The target was a DUF732 domain-containing protein from an unclassified Mycoabscvirus: MAALASPAPAHADPVIDYTGKTAPTVCALLDSTPTFGGIAVVGQLIHNDGLTYEAAGRVIKLSIEAFCPRHVALWNRFVDSANSQTPDHTPAVPAPAPTRVA

The starting design was a 93-residue minibinder: SLEELREKLEEIVERLDEEVEKLAAGGASEAKIEFVRFVKEALENFVKPEEKYDLSHHEFLVSLAESFLKKVEADELKEKEIEASYLIKRLAN

The two are predicted to dock like this:
């Protein structure tokens, strides 16, 4: 490709670049509203700004891990909730059982 | 400036509150009304008189809030996008 002056790595991972810009906002919203609802609000705002929902989730995760790890437990609970509703697969359950342990 | 960001966010919150009233008067679903109100309340926490948030580090928050307000004013908020089960699955993957 003689037309290119150099193969410059001109672009960065869009999620990482966006995270650097957005993390203070993510952390502030979760500080104020540390609930699944707060994650949903942040995710919807990021999606409205042009990212896919999946990318918005990665931004939120990275923001928490790198900038506000105080919210990691909240994020893990959110992910656990989603895994119980995995769209492609659910764990096999031999028989229906009550959710109560005791 | 900090004061300009705070004043803009206060205006956005007021206009969202007006949009909540318009949605209720127009017979929008309770799910949509509640979600817009929830967003308004979340943003309102940053402009409460007793709060001392330093919005200078949160300029992007104000930009996102304005974009959301414009989507609501244009009646472009889709019911599917605010369903909790949908959001949980999409954001967590």
């Amino acid at each position: 490709m003689a037309a290119l002056a150099s193969p410059a790595p001109a672009h960065a991972d869009p999620v990482i670049d966006y995270t650097g810009k957005t993390a203070p906002t993510v952390c502030a919203l979760l500080d104020s509203t540390p609930t699944f609802g707060g994650i949903a609000v942040v995710g919807q705002l990021i999606h409205n700004d042009g990212l896919t929902y999946e990318a918005a989730g990665r931004v939120i995760k990275l923001s928490i891990e790198a900038f506000c790890p105080r919210h990691v437990a909240l994020w893990n609970r959110f992910v656990d909730s989603a895994n119980s509703q995995t769209p492609d697969h659910t764990p096999a359950v031999p028989a229906p059982a009550p959710t109560r342990v005791a | 400036s900090l004061e300009e960001l705070r004043e803009k966010l206060e205006e956005i919150v007021e206009r969202l509150d007006e949009e909540v009233e318009k949605l209720a008067a127009g017979g929008a679903s309770e799910a949509k009304i509640e979600f817009v109100r929830f967003v308004k309340e979340a943003l309102e926490n940053f402009v409460k008189p007793e709060e001392k948030y330093d919005l200078s580090h949160h300029e992007f928050l104000v930009s996102l809030a304005e974009s959301f307000l414009k989507k609501v004013e244009a009646d472009e908020l889709k019911e599917k996008e605010i369903e909790a089960s949908y959001l949980i699955k999409r954001l967590a993957n």

The site was largely helical. Binder helices 2 and 3 lay across the target's Ala28, Leu29, Val41 and Leu45, a nonpolar surface bordered by Asn48 and Asp49. Helix 4 set the binder's Leu91 into a pocket lined by target Ile39, Gly43, Tyr53, Ala56, Gly57 and Phe78. A script made substitutions in the best design so far, the incumbent. All structures and effects came from comparing computed models, and none was measured.

The first round, F46W in helix 2, was predicted to diminish binding greatly. The binder's Phe46 had rested on target Ala28, Leu29 and Ser32, whereas the tryptophan variant could not be placed reliably. The larger ring may not have fitted against that helix face.

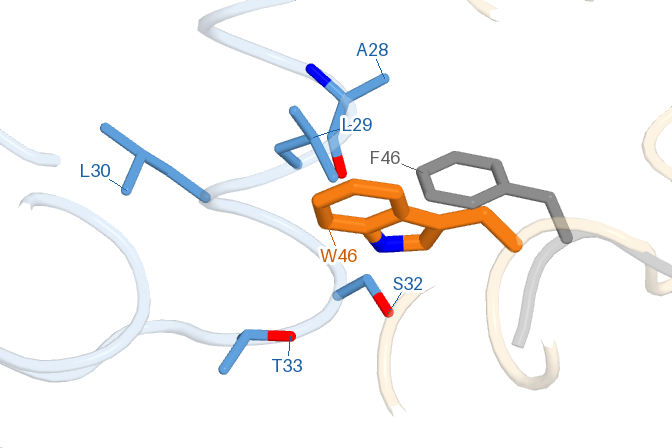
F46W laid onto the earlier pose near target Ala28, Leu29 and Ser32, with the old side chain gray, the new one orange and target residues blue. Each close-up shows one of several predicted models, with close polar atoms joined by dashes; the text counts only contacts that most of the models share.

V39E with L91E was predicted to be very harmful and left the pose uncertain. The binder's Val39, in helix 2, had touched target Val41, while its Leu91 had filled the pocket. Burying carboxylates in such nonpolar surroundings was probably costly, though the two effects could not be separated.

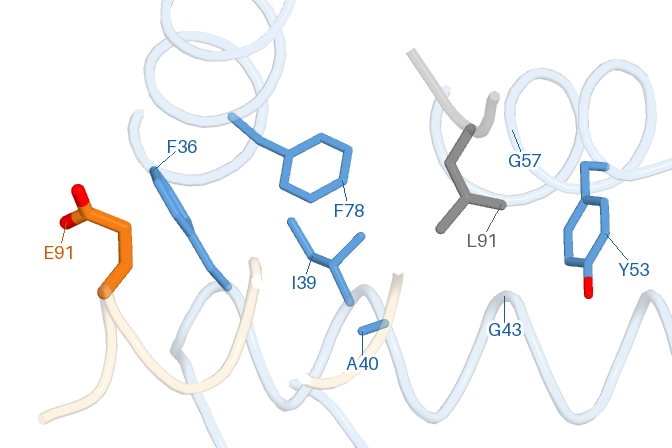
L91E laid onto the earlier pose among target Ile39, Gly43, Tyr53 and Phe78.

Round three paired A84F with I88G in helix 4 and was predicted to boost binding. The binder's Ala84 had no stable partner, but Phe84 lay against target Phe36, Phe78, Ser81, Ala82, Gln85 and Ala92, with a main-chain hydrogen bond to Thr90 in the target's tail. Binder Gly88 largely gave up the isoleucine's hold on target Phe78 and Ala82, perhaps making room for the ring. Both substitutions were carried forward.

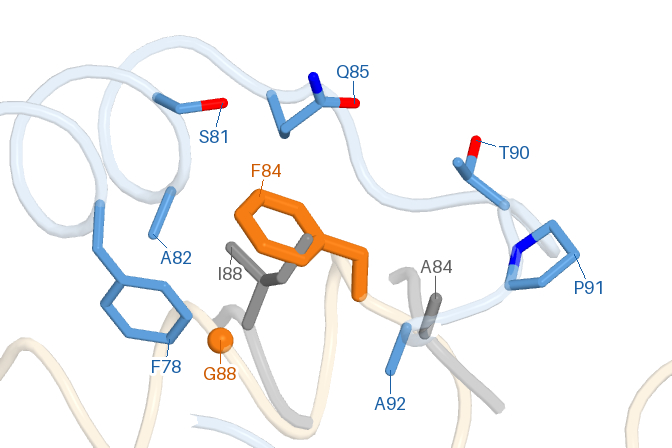
A84F and I88G beside target Phe78, Ser81, Ala82 and Thr90.

P49R was predicted to leave binding about the same. Neither proline nor arginine at this binder loop position engaged the target consistently, and the incumbent stayed.

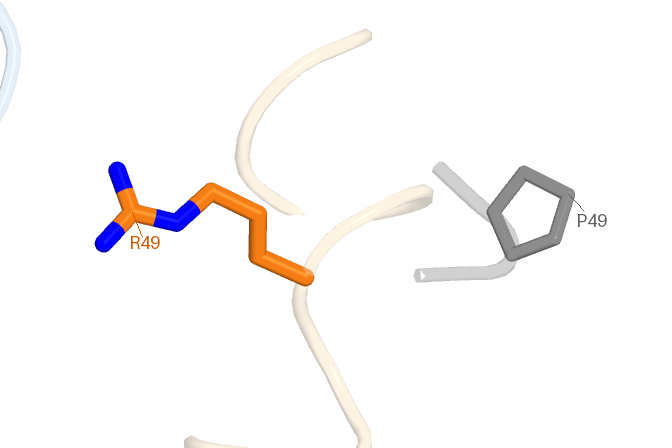
P49R, with the old binder laid onto the new pose and no target residue near enough to draw.

With K71R in helix 3 and I82D in the following loop, the design was predicted to bind more weakly. The binder's Lys71 had hydrogen-bonded to target Asn48, which arginine only grazed. Binder Asp82 lost the main-chain hydrogen bond that isoleucine had made with target Ala92. Either loss could have mattered.

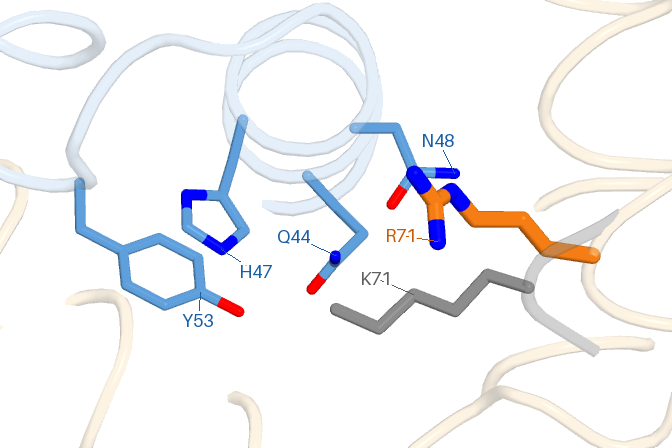
K71R near target Gln44, His47 and Asn48.

Round six, F68V in helix 3, was predicted to diminish binding sharply. The binder's Phe68 had covered target Gln44 and Leu45, while valine touched Leu45 and Asn48. A short, branched side chain probably filled this space less well, and valine is also a poorer helix former.

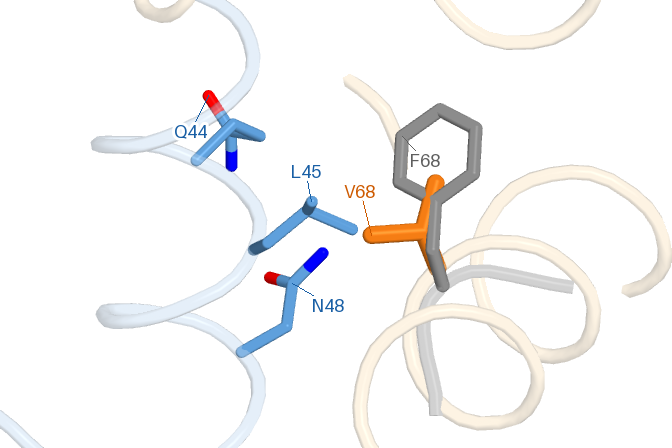
F68V against target Gln44, Leu45 and Asn48.

S63R, also in helix 3, was predicted to be helpful and entered the incumbent. The binder's Ser63 had scarcely reached target Asp49, whereas arginine formed a salt bridge with it. A long cation suits that acidic edge, although the contact alone did not establish why the design improved.

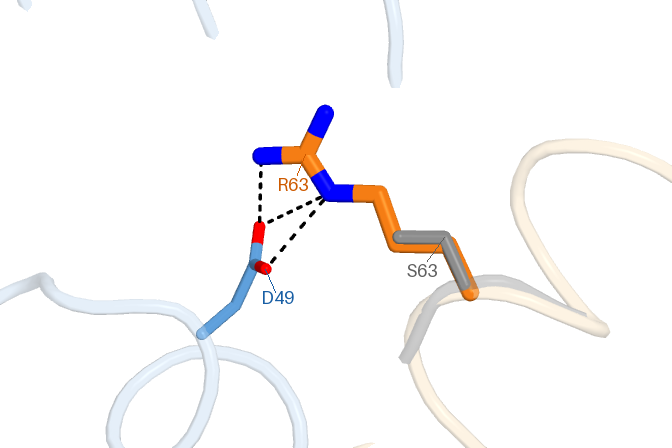
S63R beside target Asp49.

Round eight combined E81D in the loop with Y86I in helix 4, and the pair was predicted to be harmful. Binder Asp81 kept the glutamate's hydrogen bond to target Tyr53, but Ile86 lost the packing that the binder's tyrosine had made on that same ring. Helix 2 also lost contacts with Pro91, Val93 and Pro96 in the target's tail.

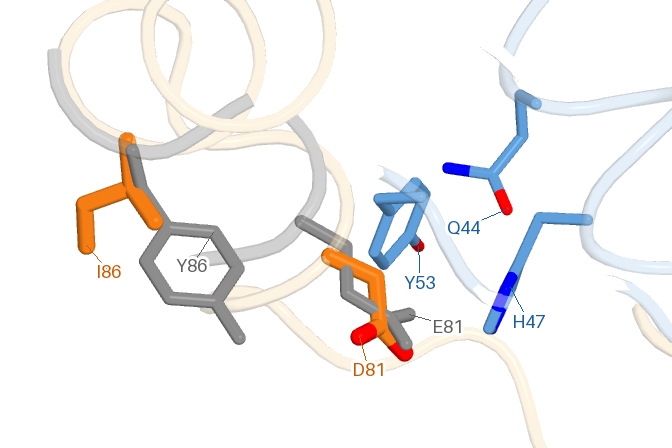
E81D and Y86I near target Gln44, His47 and Tyr53.

Y86I together with L91F gave a design predicted to bind far more weakly. Binder Phe91 touched the same pocket residues as leucine, while binder Ile86 again missed target Tyr53 and the same tail contacts disappeared. Those losses may have contributed, but they did not explain the size of the drop.

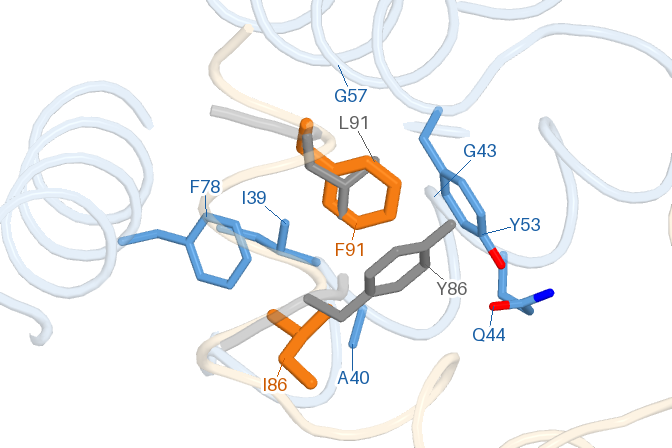
L91F and Y86I with target Gly43, Tyr53, Gly57 and Phe78.

In round ten, Y53F and Y86I were predicted to diminish binding. The binder's own Tyr53, in a loop, had only brushed target Ala28, and phenylalanine settled against it. Binder Ile86 once more failed to engage target Tyr53. The recurring loss suggested that an aromatic ring at binder position 86 mattered, though Y86I was never tested alone.

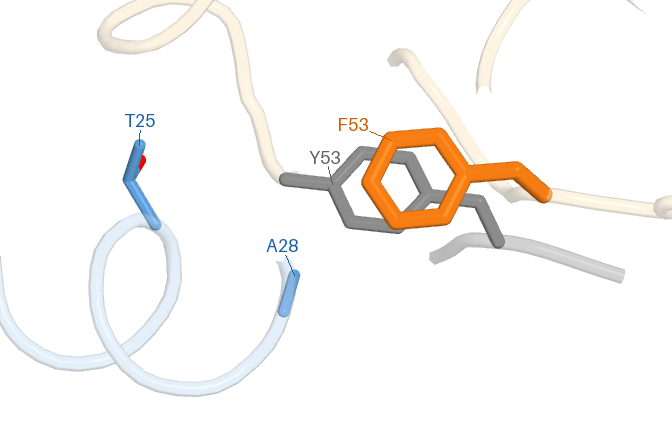
The binder's Y53F near target Thr25 and Ala28.

R63N was predicted to be harmless but offered no gain, so arginine stayed. Asparagine gave up the salt bridge to target Asp49 and found no other partner. The bridge therefore seemed dispensable, and the contacts did not explain why serine had fared worse.

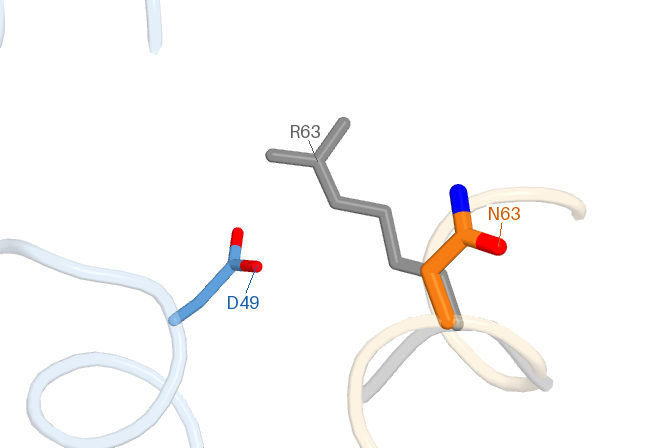
R63N beside target Asp49.

Round twelve introduced F35W in helix 2 and L77Y in a loop, and weaker binding was predicted. Binder Trp35 kept target Val41 and Gln44 but exchanged Val93 for Ala40, and neighboring helix 2 residues let go of the tail. Binder Tyr77 leaned on target Gln44, which leucine had hardly touched, and hydrogen-bonded to target Asn48. The new contacts apparently did not make up for the lost ones.

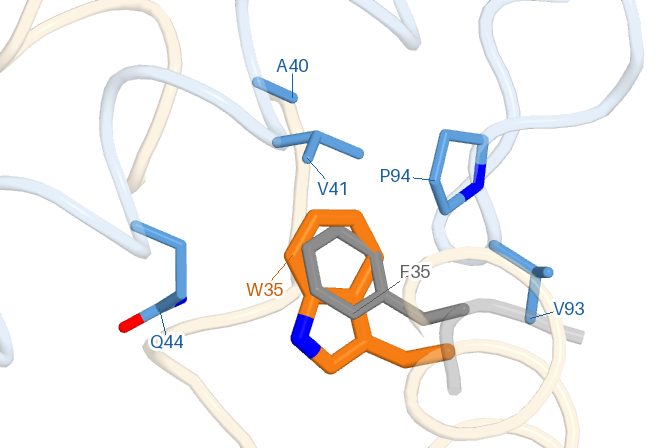
F35W among target Ala40, Val41, Gln44 and Val93.

Y53K with F60P was predicted to bind more tightly and became the incumbent. Binder Lys53 lost the tyrosine's faint contact with target Ala28. Early in helix 3, the binder's Phe60 had spanned target Tyr18, Lys21 and Thr22, whereas proline met only Thr22. Nearby, binder His58 gained a hydrogen bond to target Thr25. Proline is often tolerated in a helix's first turn and may have adjusted its seating, but neither substitution was isolated.

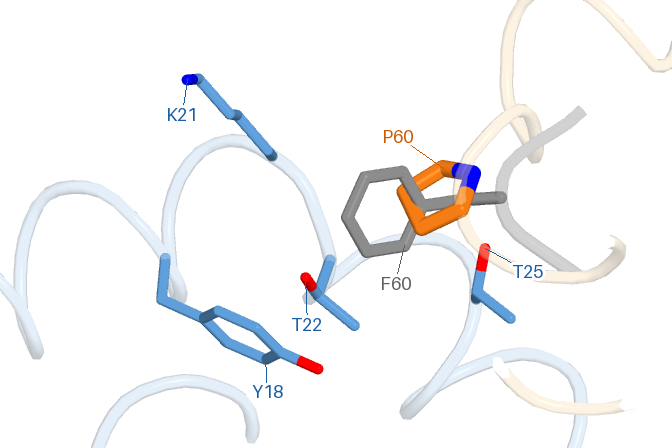
F60P near target Tyr18, Lys21, Thr22 and Thr25.

E34D and L91F were predicted to make little difference and were not kept. In helix 2, the shorter binder Asp34 retained target Pro96 but lost Ala95. Binder Phe91 stayed in the pocket, trading target Ala56 for Ile39, so the pocket seemed able to take a larger hydrophobe in this setting.

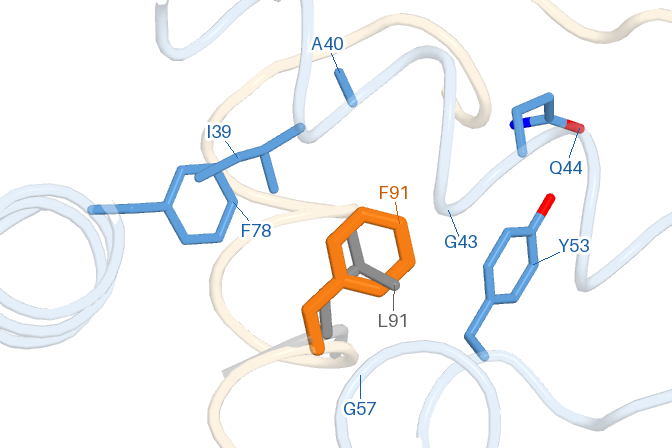
L91F among target Ile39, Gly43, Tyr53 and Phe78.

Round fifteen, E30R with L64M, was predicted to be neutral, leaving the incumbent in place. The binder's Glu30, in helix 2, had only skimmed target Ala95, and arginine made no lasting contact. In helix 3, methionine lay on target Leu45 and Asp49 just as leucine had, consistent with a conservative exchange.

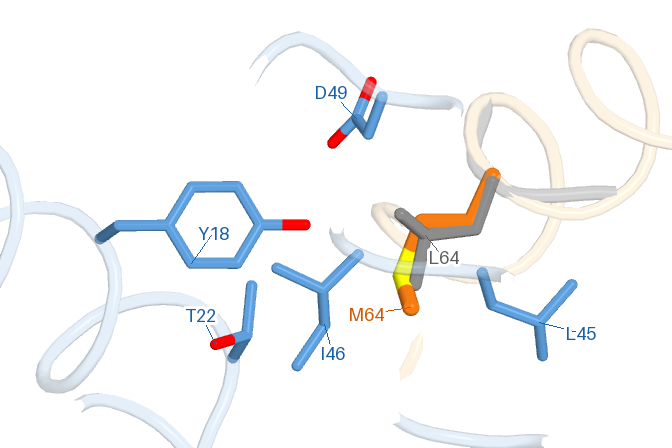
L64M against target Leu45, Ile46 and Asp49.

L87N in helix 4 was predicted to be severely harmful. The binder's Leu87 had bridged target Ala40 and Tyr53, while asparagine held neither, and helix 2 lost tail contacts too. A small polar amide was presumably a poor match for this hydrophobic patch.

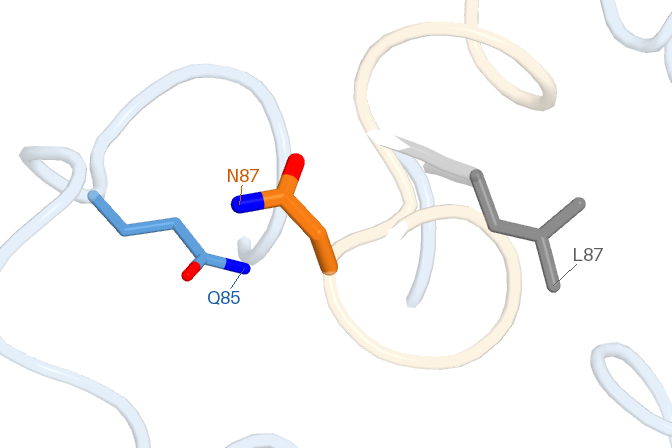
L87N near target Gln85, with the old binder laid onto the new pose.

Next came S67Q and R90Y, which together were predicted to diminish binding. In helix 3, binder Gln67 hydrogen-bonded to target Asp49 in place of serine's contact with target Asn48. In helix 4, binder Tyr90 still lay against target Tyr53 and Glu54 but could not reproduce arginine's salt bridge to Glu54. The missing charge was a plausible cause, though not a proven one.

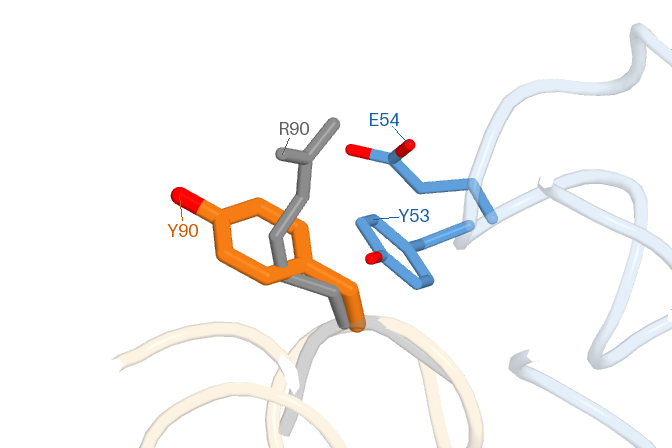
R90Y beside target Tyr53 and Glu54.

The variant carrying F35Y and E81S was predicted to bind much more weakly. Binder Tyr35 hydrogen-bonded to the backbone of target Ala40 but lost the phenylalanine's packing on target Val41. Binder Ser81 bonded to target Tyr53, replacing a backbone hydrogen bond to target Gln44. The added hydroxyl may have pulled the ring off its nonpolar seat, although the loop change could also have been responsible.

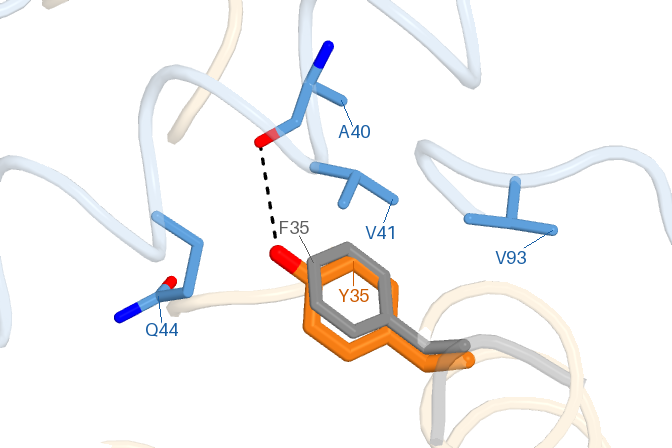
F35Y among target Ala40, Val41, Gln44 and Val93.

In round nineteen, R63K with E83P was predicted to diminish binding greatly. Lysine preserved the salt bridge to target Asp49. Proline, however, lost the hydrogen bond and packing between the binder's loop residue Glu83 and target His89. It was the likelier culprit, since its ring could also constrain a stretch of backbone that paired with the target's tail.

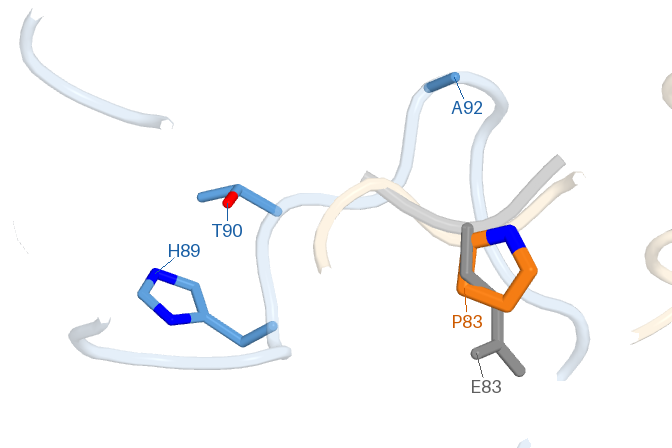
E83P near target His89, Thr90 and Ala92.

The best design came from round thirteen, carried Y53K, F60P, S63R, A84F and I88G, and was predicted to bind far more tightly than the start, with a confidently modelled interface: SLEELREKLEEIVERLDEEVEKLAAGGASEAKIEFVRFVKEALENFVKPEEKKDLSHHEPLVRLAESFLKKVEADELKEKEIEFSYLGKRLAN

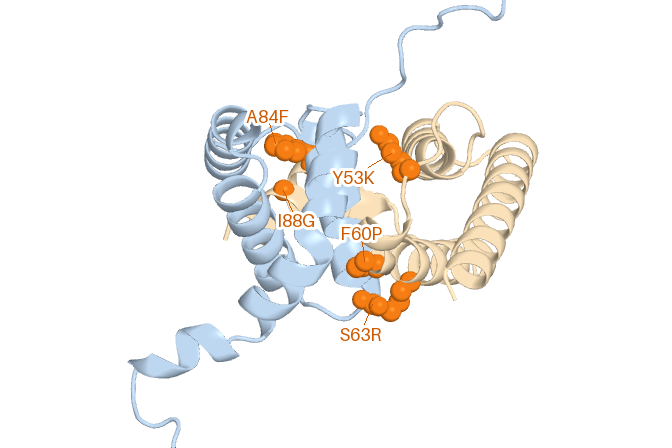
The final complex, with the target pale blue, the binder pale orange and side chains that differ from the start as orange spheres.

Overall, the predictions favored a hydrophobic face on binder helix 4: Phe84, introduced with Gly88, against target Phe36 and Phe78; Leu87 across target Ala40 and Tyr53; and a nonpolar residue at 91 in the pocket. Beside these, they favored binder Tyr86 on target Tyr53 and binder Arg90 paired with target Glu54. Phenylalanine was preferred at binder positions 46 and 68, over target Ala28 and Leu45, and probably at 35, over target Val41. The target's tail appeared to be held by helix 2 and by hydrogen bonds from binder residues 82 to 84. Binder positions 30, 49 and 64 tolerated the changes tried, and at 63 either arginine or asparagine served.

The predictions most clearly disfavored enlarging the binder's Phe46, shrinking its Phe68 or making its Leu87 polar. Paired substitutions also argued against acids at binder positions 39 and 91, removal of the ring at 86, and proline in the loop that met the tail.